The starting design was a 126-residue nanobody directed against a bacterial acylphosphatase.

Target sequence: MKAFHAFIEGEVQGVGFRYATLGRARLLGIQGWVRNTQDDEVEVWAQGEEGALASFLEWLHRGPVYAEVRNVRCTWREPRGDYSSFEIAF

Starting nanobody: EVQLVESGGGVVQPGGSLRLSCAASGFTLSTSSMYWYRQAAGIERELIASIFDGGDIRYVKSVKGRFTISRDNSENTMYLQMNSLRAEDTGLYYCAKLNLGLGLNPGNITDNFFYWGQGTLVTVSS

Predicted structure:
């Protein structure tokens, strides 16, 4: 079990990013959350198996088709709590 | 050992063209997602173009229609063809590959998530 905390910069709000992230996370078995920030970024907390997290992080550099990802700031972290699923946070 | 070496930068006039090369060693480029970033003075690096391992290609709006990413798998090399260059395209251009192994330990800083080349300078001036 590994975790990362990421901020996605670019034209990433209002393009279905959070919904697409939810779907991708569930396909990969990732737990955590995704939300929009006040700085027009998308913020993600992700926990899961190392290989699944690597695939998820690579996808976050891509995003949904209408997104323009210009940067992903990511920090590896210790897993927090016992998340049972991946959710959109508000 | 993963290494990336950029080349092809230079000085050109507005409206000119350049082709950048990214020679890769230590991994198979054709099965990897690869990225072009650029950095103007005093600004953080920004992603400008990507080619994903499935062949999907994305560009940021400021370069779409002017820049073309491609790769030559027999030479393990990625290219960025830059046409209709503008002064605001001036900067240091880097190719990059995700380094997922370095970022797996808690507390690692995110800037270690890429292998970077040393960059090649593009100057667009009249």
């Amino acid at each position: 079990m590994k975790a990362f905390h990421a901020f996605i910069e670019g034209e990433v709000q209002g393009v279905g990013f959070r919904y697409a992230t939810l779907g991708r996370a569930r396909l990969l078995g990732i737990q955590g959350w995704v939300r929009n920030t006040q700085d027009d970024e998308v913020e993600v907390w992700a926990q899961g198996e190392e290989g699944a997290l690597a695939s998820f992080l690579e996808w976050l550099h891509r995003g949904p088709v209408y997104a323009e990802v210009r940067n992903v700031r990511c920090t590896w972290r210790e897993p927090r709590g016992d998340y049972s699923s991946f959710e959109i946070a508000f | 050992e993963v290494q990336l070496v950029e080349s092809g930068g230079g000085v050109v006039q507005p409206g000119g063209s350049l082709r950048l090369s990214c020679a890769a060693s230590g991994f198979t480029l054709s099965t990897s997602s690869m990225y072009w970033y650029r950095q103007a003075a005093g600004i953080e690096r920004e992603l400008i173009a990507s080619i994903f391992d499935g062949g999907d290609i994305r560009y940021v709006k400021s370069v779409k229609g002017r820049f073309t990413i491609s790769r030559d798998n027999s030479e393990n090399t990625m290219y960025l063809q830059m046409n209709s260059l503008r002064a605001e395209d001036t900067g240091l251009y880097y190719c990059a590959k995700l380094n997922l192994g370095l970022g797996l330990n808690p507390g690692n800083i995110t800037d270690n998530f890429f292998y970077w080349g040393q960059g090649t300078l593009v100057t667009v001036s009249s």

All structures and binding effects described here were computed and, however credible, have not been measured. Residues are numbered sequentially along each chain, not by an antibody convention.

The nanobody lay across a helix of the target and the neighboring strands. Its CDR2 gathered around target R62, with F52 resting against it, D56 forming a salt bridge and R58 hydrogen-bonding to the backbone there. CDR3 laid hydrophobic side chains on target A54, L57, H61 and W76, while S33 and Y35 of CDR1 met target E58 and H61. The framework also took part, with L47 bonded to the backbone of target R70 and K61 paired with target E11. Each candidate was made from, and compared with, the best design so far, called the reference.

## Candidate 1: G54D

G54 in CDR2 had no lasting contact with the target. With aspartate in its place, the candidate came out ahead in the prediction and became the reference. D54 formed a salt bridge with target R62, which probably helped because an arginine can engage more than one carboxylate.

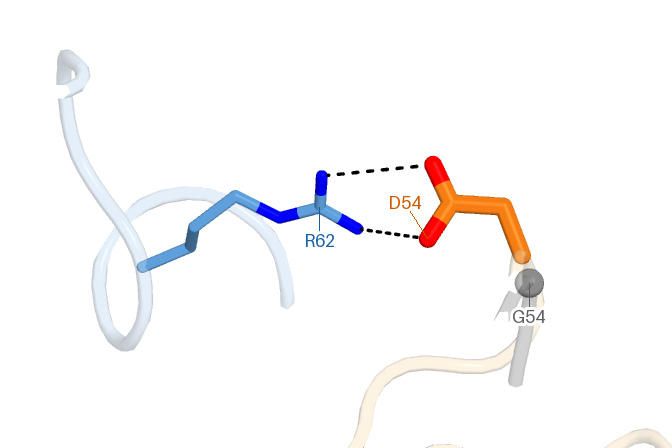
G54D beside target R62, with the old side chain in gray, the new one in orange and the target in blue. Each close-up shows one of several predicted models, with close polar atoms joined by dashes; the text goes by what most predictions agree on, which may be fewer bonds.

## Candidate 2: F52Y+R58I+F113L

F52 had leaned on target R62, R58 had bonded to the backbone of target R62, G63 and P64, and F113 had covered target L57 and C74 to W76. The swaps were predicted to be strongly deleterious. No reliable binding position emerged. Isoleucine cannot supply the side-chain hydrogen bonds of arginine, although either aromatic swap may also have contributed.

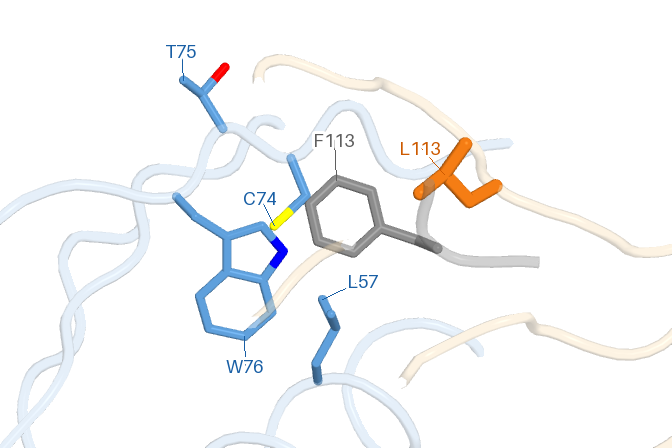
F113L among target L57, C74, T75 and W76.

## Candidate 3: R58D+L104V

This candidate reversed the charge of R58, at the target's R62 to P64 backbone, and shortened L104, which touched target K2 and W76. It was expected to be a much weaker binder and could not be placed with confidence. A carboxylate is presumably a poor partner for backbone carbonyl oxygens.

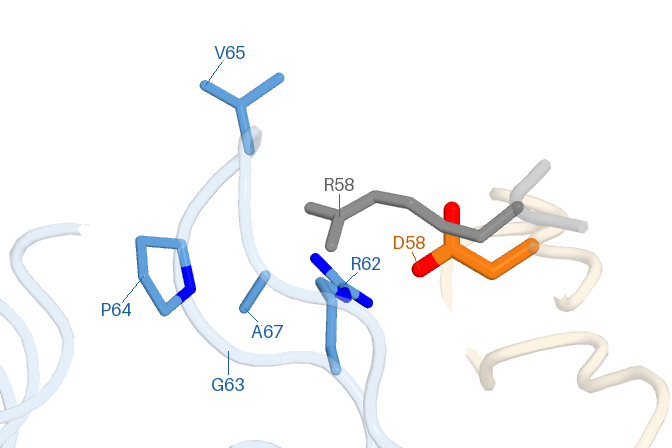
R58D beside target R62 to V65 and A67.

## Candidate 4: F52M+D54S+G101R

F52 and D54 both engaged target R62, whereas G101 in CDR3 had no regular partner. Replacing all three left the candidate far behind in the prediction. Its placement was uncertain, but the loss of both a ring and a negative charge beside the target arginine is a plausible cause.

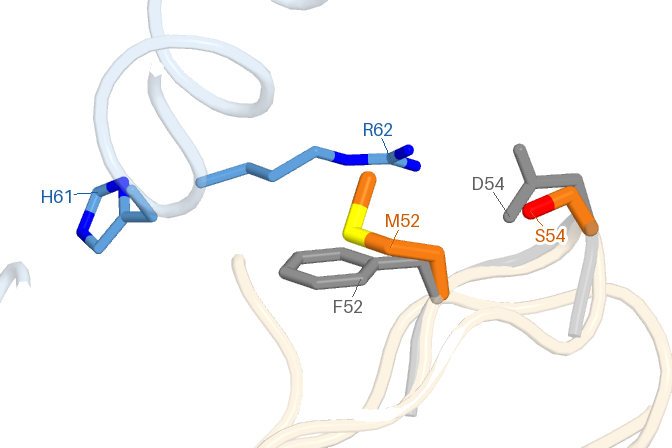
F52M+D54S near target H61 and R62, with the variant laid onto the reference pose.

## Candidate 5: R58L+N108S

Leucine replaced R58, the hydrogen-bond donor to target R62, G63 and P64, and serine replaced N108, which only grazed target C74 and T75. Much weaker binding was predicted, with no dependable arrangement of the complex. Since N108 had made so little contact, the nonpolar side chain at binder position 58 was the likelier problem.

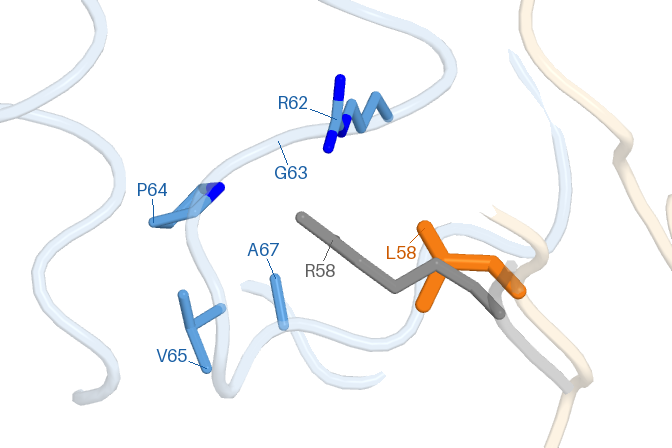
R58L beside target R62 to V65 and A67.

## Candidate 6: S33K+N108L

S33 had hydrogen-bonded to target E58, and N108 lay at the margin of target C74 and T75. The pair was predicted to be deleterious. Yet K33 formed a salt bridge with target E58, and the L108 backbone bonded to that of target W76, so the contacts did not explain the result.

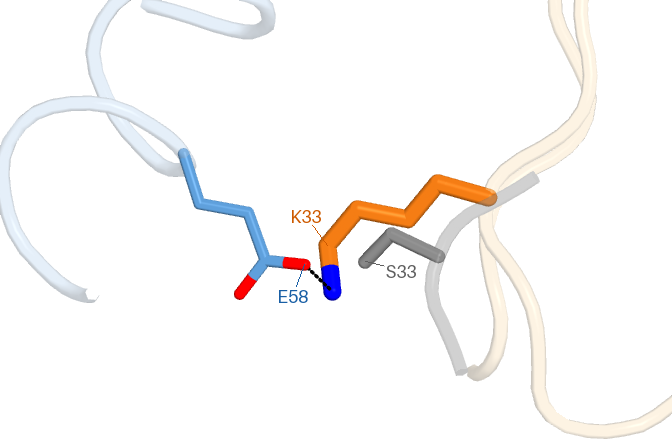
S33K next to target E58.

## Candidate 7: R58N+N108Q

R58, on the target's R62 to P64 backbone, became a short amide, while N108, near target C74 and T75, became a longer one. The candidate came out behind in the prediction and had no well-defined pose. Asparagine can donate hydrogen bonds, but may have lacked the reach and charge suited to binder position 58.

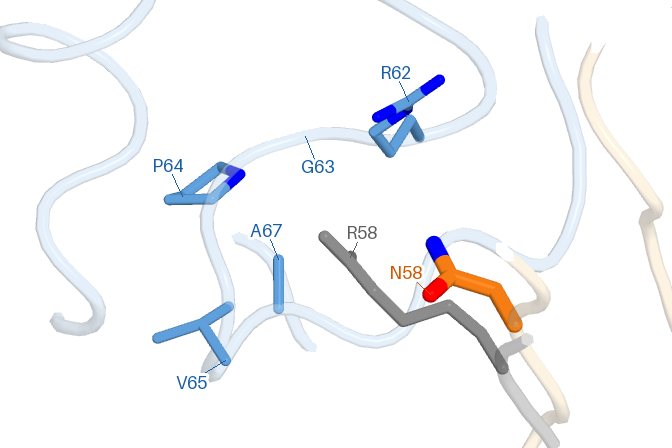
R58N beside target R62 to V65 and A67.

## Candidate 8: F52E+G101K

Charges were introduced at F52, which lay against target R62, and at G101, which made no consistent contact. The result was expected to be a far weaker binder, and its position was unresolved. Although glutamate could in principle pair with arginine, the broad face of F52 may have mattered more; the lysine's effect could not be separated.

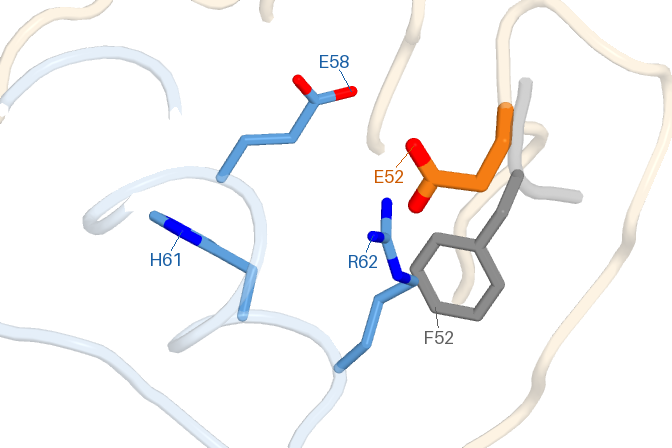
F52E near target E58, H61 and R62.

## Candidate 9: F52E+I109H+F113W

The same swap beside target R62 was combined with changes at I109, which brushed target C74, and F113, which sat on target L57 and C74 to W76. The prediction put this candidate far behind, without a trustworthy pose. Losing the F52 ring or crowding the F113 site with tryptophan could each have been responsible.

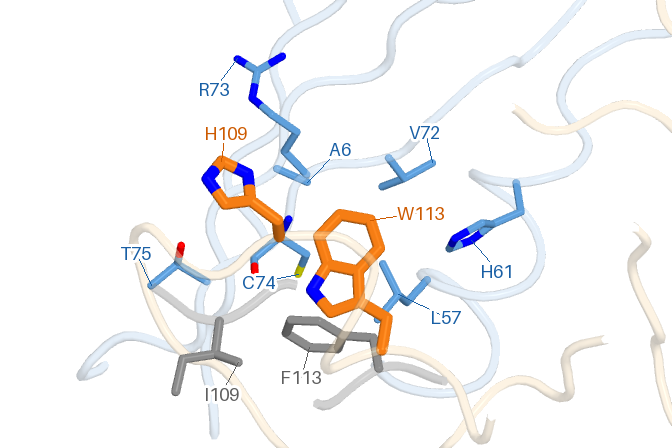
I109H+F113W near target L57, H61 and V72 to T75, with the variant laid onto the reference pose.

## Candidate 10: D54Y+R58K+T110V

D54 had paired with target R62, R58 had held the adjoining target backbone, and T110 had no stable contact. Together the swaps were predicted to be highly deleterious, and no convincing complex was obtained. Tyrosine could not preserve the D54 salt bridge, which offers one explanation, though no swap was isolated.

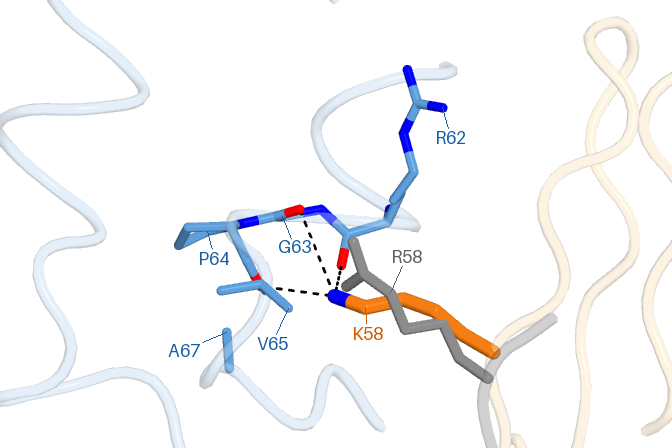
R58K beside target R62 to V65 and A67.

## Candidate 11: D53E+D56I

D53 sat near the like charge of target E58, and D56 formed a salt bridge with target R62. These swaps were predicted to be neutral, and the reference was kept. E53 remained near target E58, while I56 scarcely reached target R62. The D56 bridge thus appeared dispensable, perhaps because D54 could still balance the arginine.

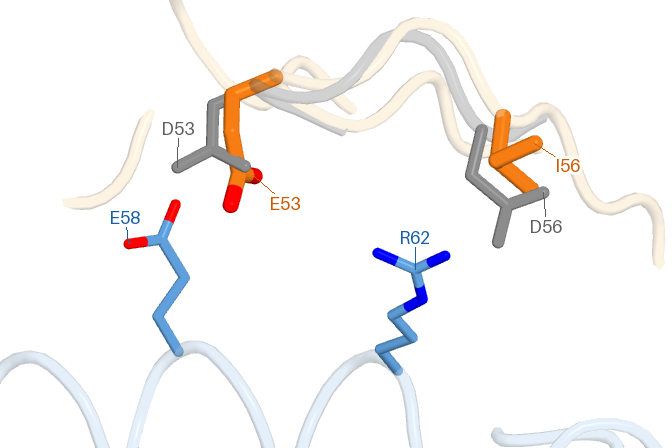
D53E+D56I with target E58 and R62.

## Candidate 12: L100F+L104I+N108L

In CDR3, L100 had rested on target A54, L104 on target K2 and W76, and N108 only lightly on target C74 and T75. The candidate was expected to be a stronger binder, and all three swaps were carried forward.

F100 spanned target A54 and L57. I104 lay against target E50 and W76 and made a backbone hydrogen bond to target K2. L108 touched target W76 and paired with its backbone, and the unchanged T110 gained hydrogen bonds to the backbone of target V72 and C74. The loop seemed to fit more closely along the target strand, a gain that cannot be assigned to any one swap.

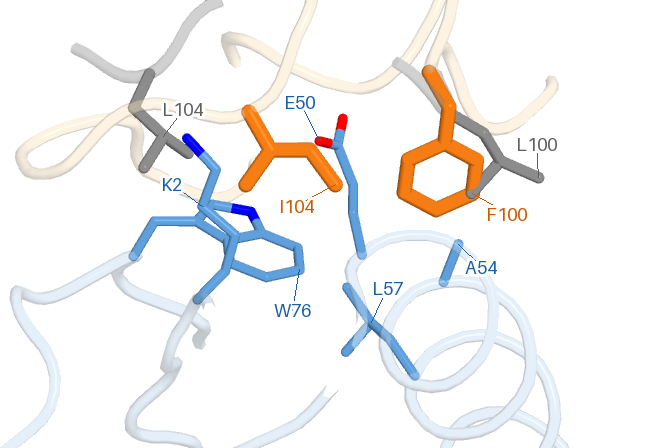
L100F+L104I among target K2, E50, A54, L57 and W76.

## Candidate 13: L98F+I109T

L98 had contacted E58 and H61 on the target helix, and I109 had skimmed target C74 and T75. Predicted to be beneficial, this pair gave the new reference. F98 extended to target L57 as well, and T109 settled against target T75. Binder S33 and Y35 lost their contacts with the helix, while D53 was no longer close to target E58. Fuller coverage of helix and strand may have outweighed the CDR1 losses.

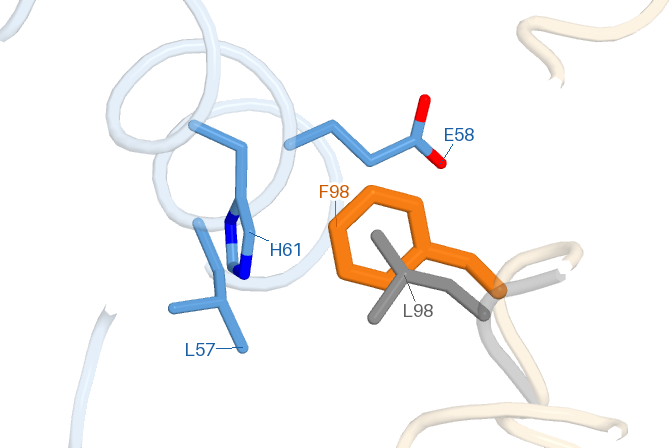
L98F against target L57, E58 and H61.

## Candidate 14: D54A+P106Q

D54 had bridged to target R62, and P106 had lain against target R77 and E78. The candidate fell far behind in the prediction. Binder A54 had no lasting contact, Q106 only grazed target W76, and the nanobody shifted, separating its L47 from target R70. Releasing anchors in both CDR2 and CDR3 probably unsettled the whole interface.

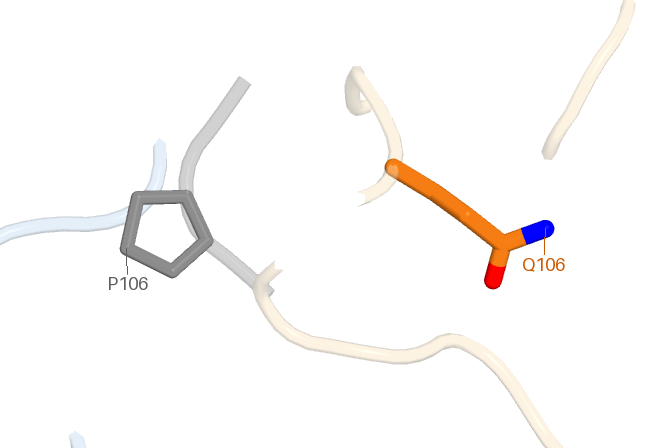
P106Q, with the old binder laid onto the new pose and no target residue close enough to be drawn.

## Candidate 15: G103N+T109I

G103 had been in faint contact with target E50, and T109 had rested on target T75. A much weaker binder was predicted. N103 merely brushed target W76, as I109 did target C74 and T75. Elsewhere, F98 left target H61 and gained target A54, and F100 lost target L57. Removing a flexible glycine or the threonine contact may have altered how CDR3 met the helix.

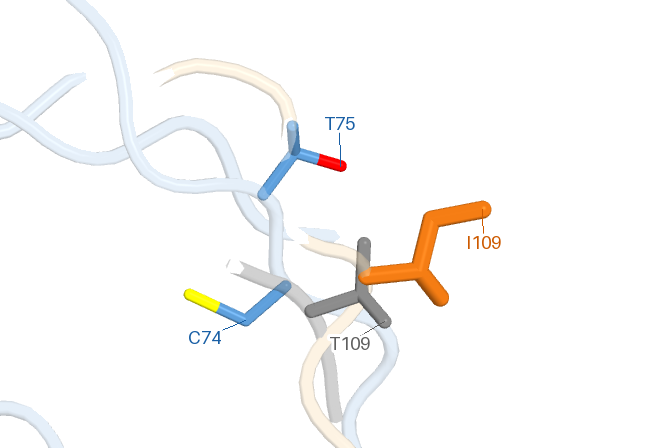
T109I beside target C74 and T75.

## Candidate 16: F100L+I104L+T109P

F100 had covered target A54, L57 and E58, I104 had met target K2, E50 and W76, and T109 had touched target T75. The combination was predicted to be severely deleterious. L104 kept most of its predecessor's contacts, but L100 retained only target A54, and P109 hardly reached target C74. The hydrogen bonds from L108 to target W76 and from T110 to target V72 disappeared, suggesting that the rigid proline distorted the stretch running along the strand.

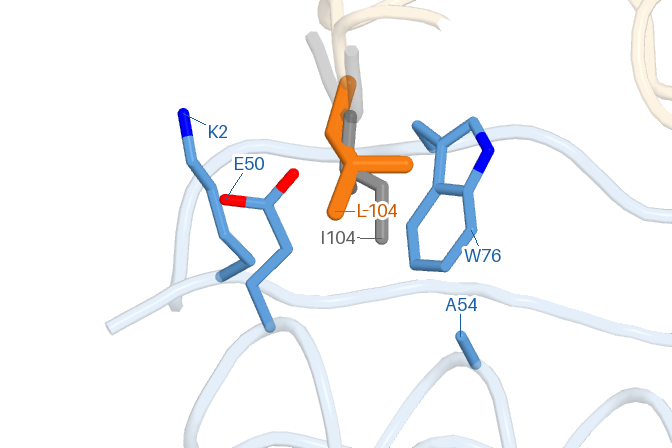
I104L among target K2, E50, A54 and W76.

## Candidate 17: S33G+P106L+T110L

S33 by now had no steady partner, whereas P106 sat on target R77 and E78, and T110 bonded to the backbone of target V72 and C74. The prediction placed the candidate far behind the reference. G33 just reached target E58, and neither leucine held a contact. The likely costs were the lost proline contact and the threonine hydroxyl, whose hydrogen bonding leucine cannot reproduce.

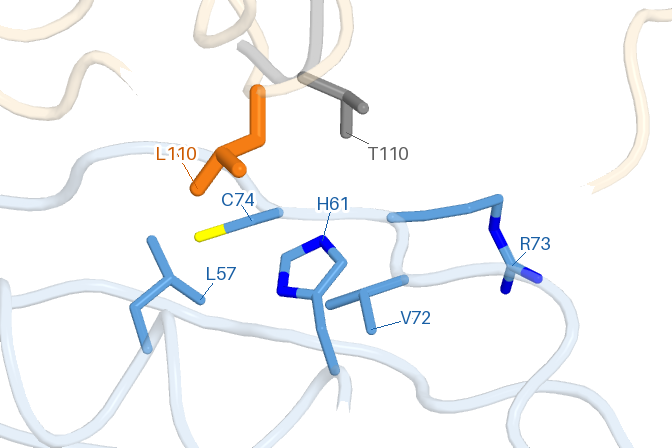
T110L near target L57, H61 and V72 to C74.

## Candidate 18: R58H+F98T

R58 had bonded to the target's R62 to P64 backbone and touched target V65, while F98 had covered target L57, E58 and H61. Binding was expected to be far weaker, and the pose was indeterminate. Both replacements were shorter, so histidine may have failed to reach the loop and threonine to cover the helix.

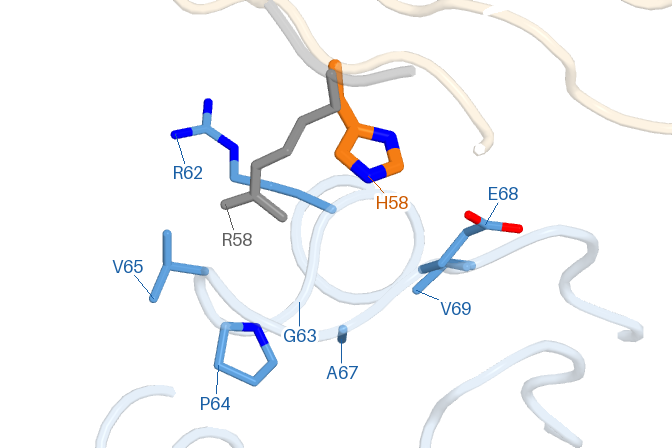
R58H near target R62 to V65 and A67 to V69.

## Candidate 19: R58K+I104L

R58 had held the target's R62 to P64 backbone, close to the positive charge of target R62; I104 had contacted target K2, E50 and W76. This candidate came out ahead in the prediction and became the reference. K58 bonded to the backbone of target R62, P64 and A67 and touched target V65, without the close approach of like charges. L104 lay on target E50 and W76, its backbone bond now going to E50. Lysine may have kept a charged donor at the loop with less repulsion, although both swaps had also appeared in combinations predicted to be much weaker.

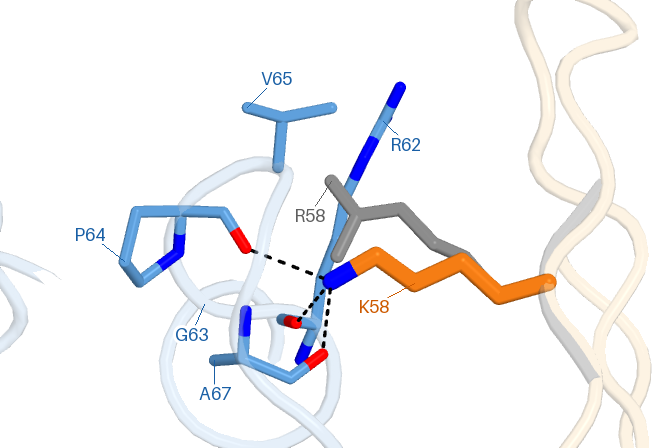
R58K beside target R62 to V65 and A67.

## The resulting design

The best design overall was candidate 19, which carried G54D+R58K+L98F+L100F+N108L+I109T, position 104 having returned to leucine. It came out far ahead of the starting design in the prediction, with a confidently modelled interface.

Final nanobody: EVQLVESGGGVVQPGGSLRLSCAASGFTLSTSSMYWYRQAAGIERELIASIFDDGDIKYVKSVKGRFTISRDNSENTMYLQMNSLRAEDTGLYYCAKFNFGLGLNPGLTTDNFFYWGQGTLVTVSS

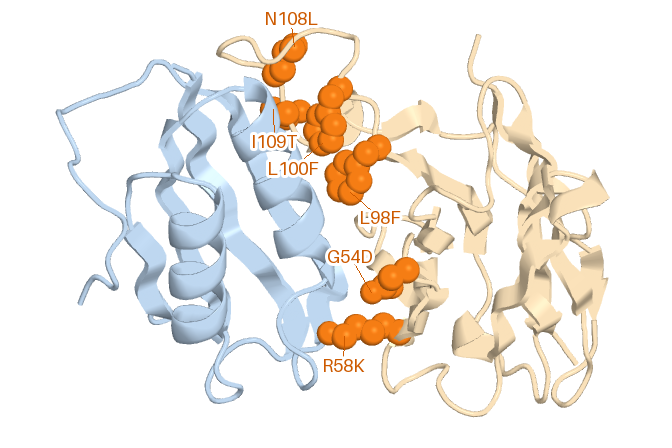
The final complex, with the target in pale blue, the binder in pale orange and side chains that differ from the start as orange spheres.

Around target R62, the predictions favored phenylalanine at binder position 52 and aspartate at 54, the only swap tested alone; the acid at 56 appeared less important. Binder position 58 was best served by a long, positively charged donor to the target loop backbone. On the target helix, the favored designs placed aromatic rings at binder positions 98 and 100, over target A54, E58 and H61.

Along the target's V72 to E78 stretch, the predictions favored hydrophobic side chains at binder positions 104, 108 and 113, proline at 106 and threonines at 109 and 110, with backbone pairing through 107, 108 and 110. Framework L47 and K61 completed the interface. Though the evidence came from combined swaps, the predictions argued against short, acidic or nonpolar residues at binder position 58, against removing F52, D54 or P106, and against a proline or a lost hydroxyl where CDR3 paired with the target strand.